User: The target is a bacterial 8-oxo-dGTP diphosphatase: MSHSTSSLPNAGNCTARHLHVTCAIIERSGLVLAARRGPAMSMAGKWEFPGGKIEAGETATDCLRRELMEELTISARIGPALTPHTHHYSGILTVTLHPFLCTIEAGEPLAHEHDHLLWLPPAELAALDWAAADLPVLAEYLARR

The starting binder is an antibody Fv: VH: EVQLEQSGAELMKPGASVKISCKATGYIYDVSGFEWIKQRPGHSLEWIGEINPQFDEIYYNEKVKGKVTFTADASSNTAYMQLSSLTSEDSAVYYCARLTEDHQYWGQGTTLTVSS VL: DIELTQSPATLSVTPGDSVSLSCRASQSIKIRLHWYQQKSHESPRLLIKYAFERLSGIPSRFSGSGSGTDFTLSINSVETEDFGVYFCQQTKDVPFTFGGGTKLDIK

Where do they meet?

Model: Mainly at the target's I54–T59 loop and the charged helix that follows, A60–E70, with strand residues H20 and H98 alongside. H: and L: mark the binder's heavy and light chains, each numbered sequentially, and unprefixed residues are the target's. Every structure and binding outcome here is a computed prediction, not a measurement.

User: H:E101 grazes the helix, while L:Y50 hydrogen-bonds to E58 and rests against E58, D62 and R66. Is predicted binding worse or better with H:E101→R/L:Y50→N?

Model: Neither; about unchanged. H:R101 bonds to the I78 backbone, L:N50 makes no lasting contact, and H:E35 loses its bond to G57. Gains and losses may cancel. The starting design remains the running best.

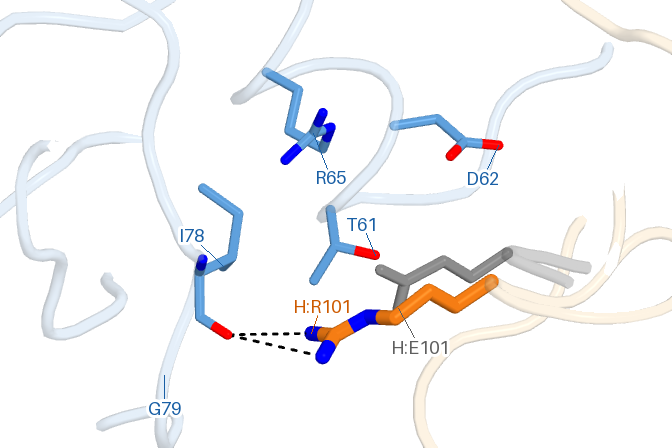
H:E101→R near D62, R65 and I78, with the old side chain gray, the new one orange and target residues blue. The close-ups each come from a single predicted structure, whose polar contacts are dashed; the description keeps to bonds found in a majority of the models.

User: H:S32 lies against G57 and E58, H:F55 against H20 and I54, and H:Y59 against A56. What's H:S32→H/H:F55→W/H:Y59→W likely to do to binding?

Model: Likely diminish it greatly. The mutant cannot be placed reliably on the target. Three larger side chains may crowd the loop, but none can be blamed individually.

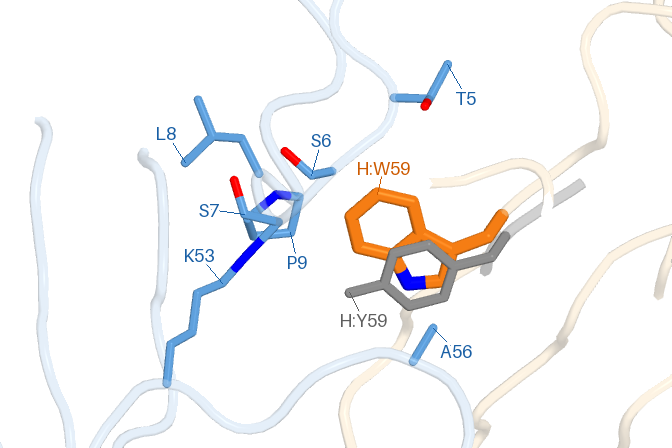
H:Y59→W beside T5–P9, K53 and A56.

User: H:E57 only brushes H18. Does H:S32→G/H:E57→D, which also removes the serine beside G57 and E58, make this a weaker predicted binder?

Model: No, predicted binding is essentially unchanged, and neither substitution is kept. H:G32 skims E58 and T59, and H:D57 has no stable partner. Both original side chains probably contribute little.

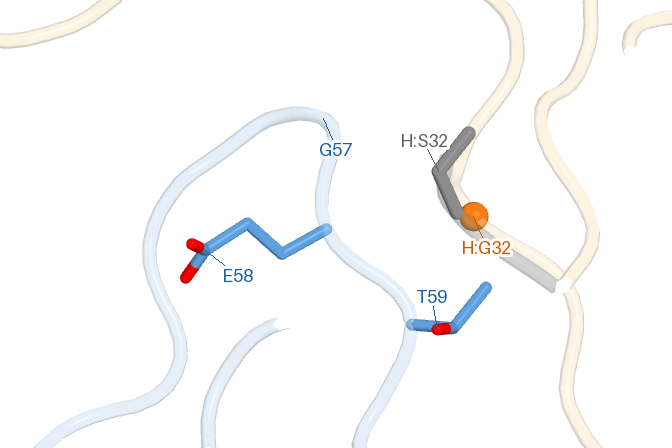
H:S32→G beside G57, E58 and T59.

User: H:Y59 touches A56, and framework residue L:K49 forms a salt bridge with D62, close to R65. Tell me whether H:Y59→M/L:K49→H leaves modelled binding better or worse than the running best.

Model: Far worse, with no dependable model of the complex. Histidine is shorter than lysine and mostly neutral, so losing the salt bridge is a plausible cause, though the methionine may contribute.

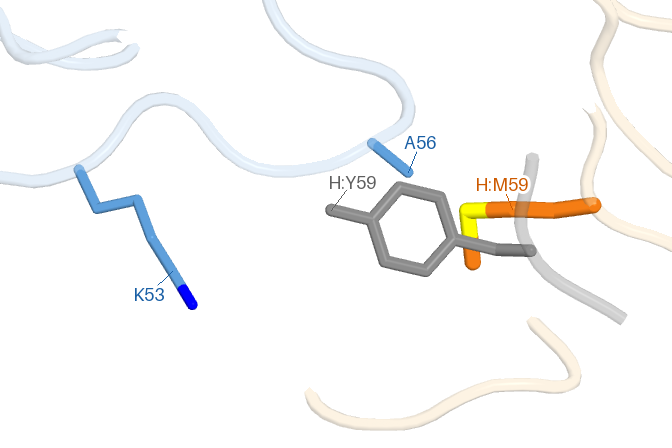
H:Y59→M near K53 and A56.

User: H:F55 meets H20 and I54, H:Y59 meets A56, and L:Y50 spans E58, D62 and R66. Is expected binding worse or better with H:F55→L/H:Y59→G/L:Y50→L?

Model: Much worse. Removing three aromatic rings together may sacrifice too much contact surface, although the mutant's placement is too uncertain to tell.

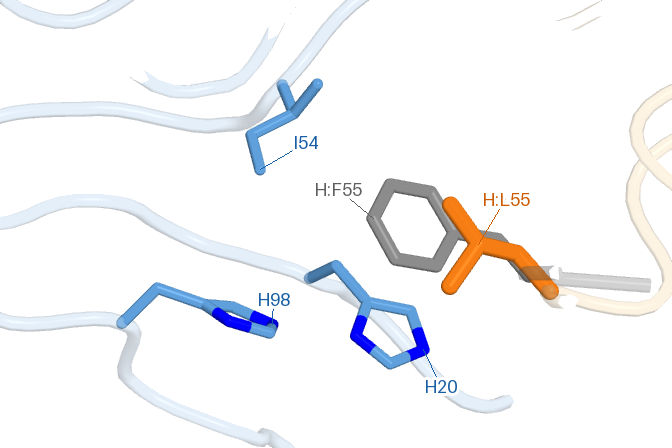
H:F55→L near H20, I54 and H98, with the mutant overlaid on the earlier design's pose.

User: H:L99 lightly touches G57, T59 and D62, while L:I31 nestles against R66, M69 and E70. What's H:L99→P/L:I31→A likely to do to binding?

Model: Likely diminish it sharply, and no trustworthy arrangement emerges. Alanine may cover the helix too poorly, proline may distort CDR-H3, or both.

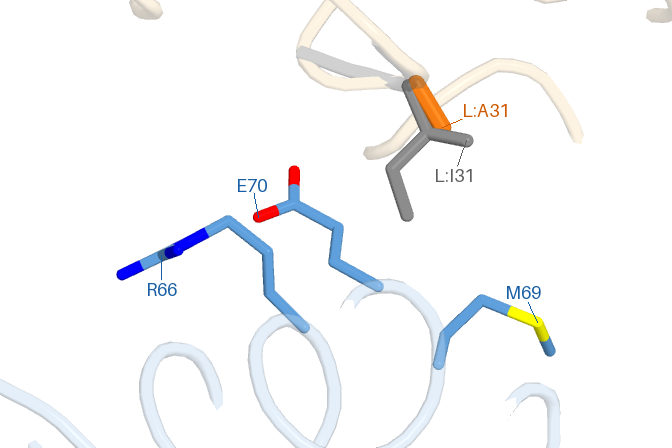
L:I31→A near R66, M69 and E70, superimposed on the earlier design's pose.

User: Does H:L99→S alone, replacing that leucine near G57, T59 and D62, make this a weaker predicted binder?

Model: No, a stronger one is predicted, and it becomes the running best. H:S99 still skims G57 and T59 but no longer reaches D62. A small polar residue may suit these polar surroundings, but the contacts don't explain the gain.

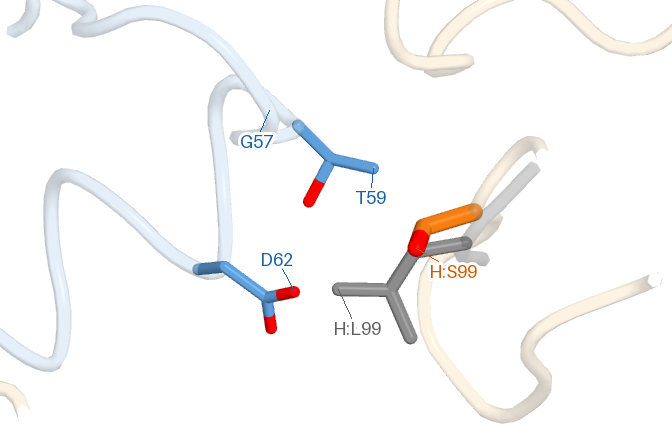
H:L99→S beside G57, T59 and D62.

User: H:S32 now rests on G57. L:K49 pairs with D62 and L:E53 with R65, each also near a like charge. Tell me whether H:S32→T/L:K49→D/L:E53→D leaves predicted binding better or worse than the running best.

Model: Far worse, without a reliable structure. L:D49 would probably repel D62, and the shorter L:D53 might miss R65. The threonine's effect cannot be separated from theirs.

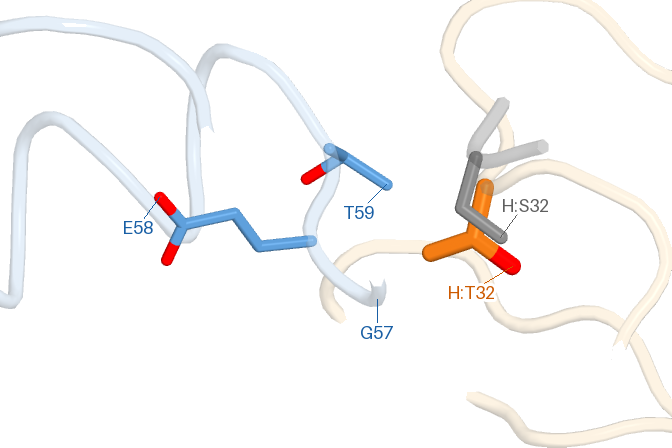
H:S32→T beside G57, E58 and T59.

User: H:E50 touches A56 and hydrogen-bonds to the G57 backbone, while H:Y59 contacts S7 and A56. Is computed binding worse or better with H:E50→I/H:Y59→H?

Model: Worse. Both new residues still meet A56, but the binder shifts. Isoleucine's side chain cannot hydrogen-bond, and H:E35 also loses its bond to G57, so the loop is probably less well anchored.

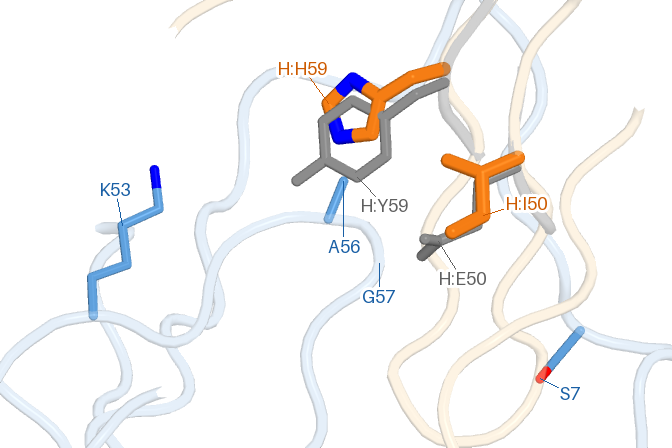
H:E50→I/H:Y59→H near S7, K53, A56 and G57.

User: With H:S32 still against G57, and H:Y59 against S7 and A56, what's H:S32→G/H:Y59→W likely to do to binding?

Model: Likely diminish it. Tryptophan keeps the tyrosine's partners, glycine grazes E58 and T59, and H:D30 loses its bond to the T61 backbone. Glycine was tolerated earlier, which hints that the larger ring is unhelpful, though the accompanying substitutions differed.

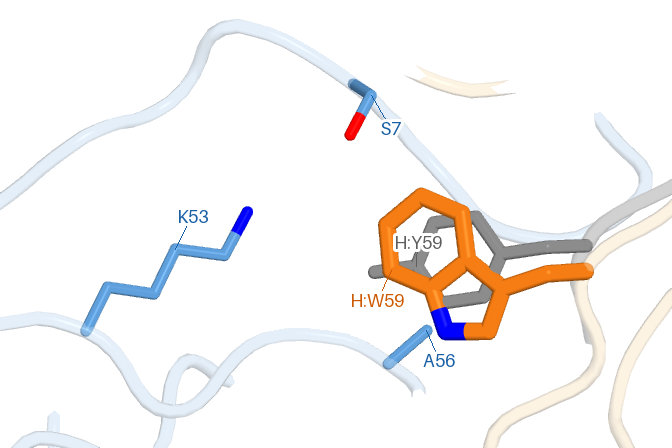
H:Y59→W near S7, K53 and A56.

User: H:F55 sits against H20 and I54, H:E57 brushes H18, and H:T100 skims T59 and D62. Does H:F55→Y/H:E57→R/H:T100→S weaken predicted binding?

Model: No, it is predicted to strengthen it, and all three carry forward. H:R57 hydrogen-bonds to the backbone of I54 and E55, while H:Y55 and H:S100 keep their predecessors' contacts. H:E35 now touches G57 without bonding to it. Arginine's long reach and positive charge plausibly suit this acidic loop, but no mutant isolates its effect.

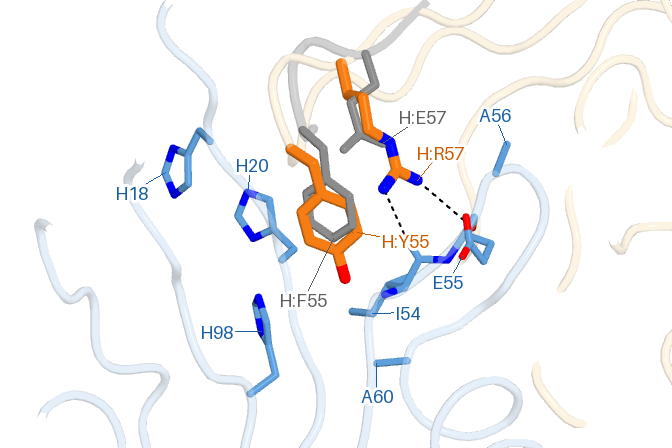
H:F55→Y/H:E57→R near H18, H20, I54 and E55.

User: H:Y59 and L:F96 both lean on A56. Tell me whether H:Y59→S/L:F96→L leaves modelled binding better or worse than the running best.

Model: Better, so both join the running best. L:L96 still meets A56, H:S59 has no persistent contact, and L:E53 is no longer close to the like-charged D62. Less bulk around A56 may let the binder settle more comfortably, though either substitution could be responsible.

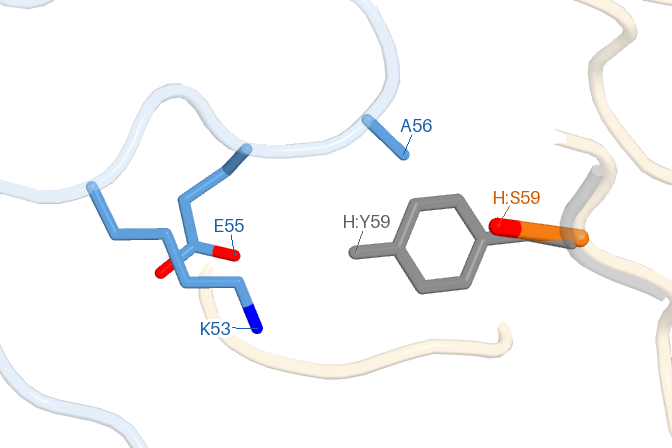
H:Y59→S near K53, E55 and A56.

User: H:E50 still holds A56 and the G57 backbone, while L:V94 just reaches A56. Is predicted binding worse or better with H:E50→G/L:V94→R?

Model: Far worse. H:G50 loses steady contact, and L:R94 only grazes A56. H:R57 gives up its bond to E55 and L:L96 its contact with A56, although H:E35 bonds to G57 again. Both mutants lacking H:E50 fare poorly, suggesting it anchors the loop, though each carries another substitution.

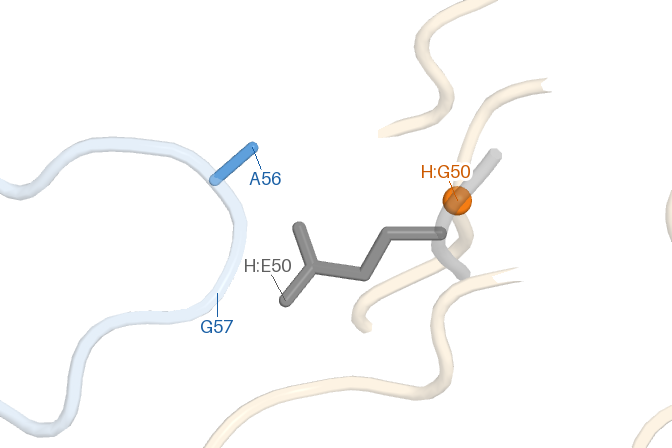
H:E50→G beside A56 and G57.

User: H:S99 lightly touches G57 and T59. What's the reversal H:S99→L likely to do to binding?

Model: Likely nothing much, so serine stays. Leucine brushes D62 again, H:D30 gains contact with T59, and L:E53 is once more near D62. Serine's earlier advantage may depend on the surrounding residues.

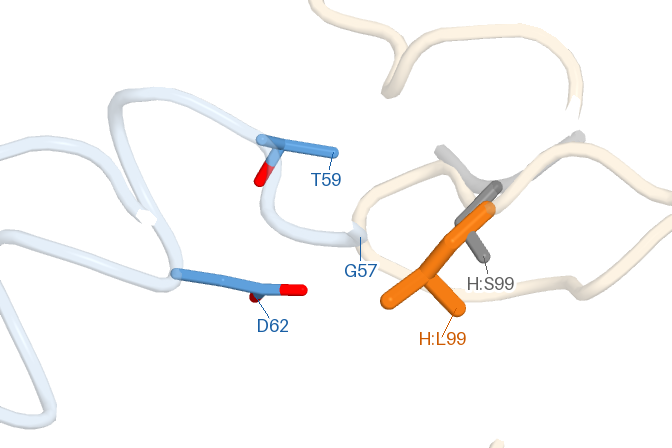
H:S99→L beside G57, T59 and D62.

User: Which design is best overall?

Model: The one carrying H:F55→Y/H:E57→R/H:Y59→S/H:L99→S/H:T100→S/L:F96→L. It is predicted to bind far better than the start, with a confidently modelled interface.

Its sequence is: VH: EVQLEQSGAELMKPGASVKISCKATGYIYDVSGFEWIKQRPGHSLEWIGEINPQYDRISYNEKVKGKVTFTADASSNTAYMQLSSLTSEDSAVYYCARSSEDHQYWGQGTTLTVSS VL: DIELTQSPATLSVTPGDSVSLSCRASQSIKIRLHWYQQKSHESPRLLIKYAFERLSGIPSRFSGSGSGTDFTLSINSVETEDFGVYFCQQTKDVPLTFGGGTKLDIK

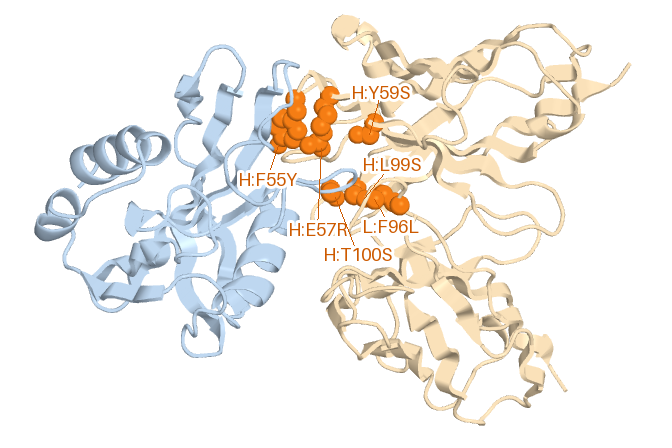
The final complex, with the target pale blue, the binder pale orange and side chains that differ from the start as orange spheres.

User: What does this target want from a binder?

Model: The predictions favor polar side chains that hydrogen-bond to its backbone: H:E50 at G57, H:R57 at I54 and E55, and H:D30 at A60 and T61. The preferred design also sets aromatic H:Y55 against H20 and I54, combines L:L96 at A56 with a small H:S59, and stays small at H:S32.

Along the helix, the models favor complementary charges: L:K49 with D62, L:E53 and H:E101 with R65, and L:R32 with E70 and the loop's E55. Hydrophobic L:I31 and L:F52 cover M69. Some of these positions are never varied, and L:Y50 and H:E101 can be replaced together at little predicted cost.

The predictions discourage removing H:E50, disrupting the light chain's salt bridges, enlarging several residues around the loop, stripping three interface aromatics at once, or combining H:P99 with L:A31. Each warning comes from combined substitutions, so individual blame remains an inference.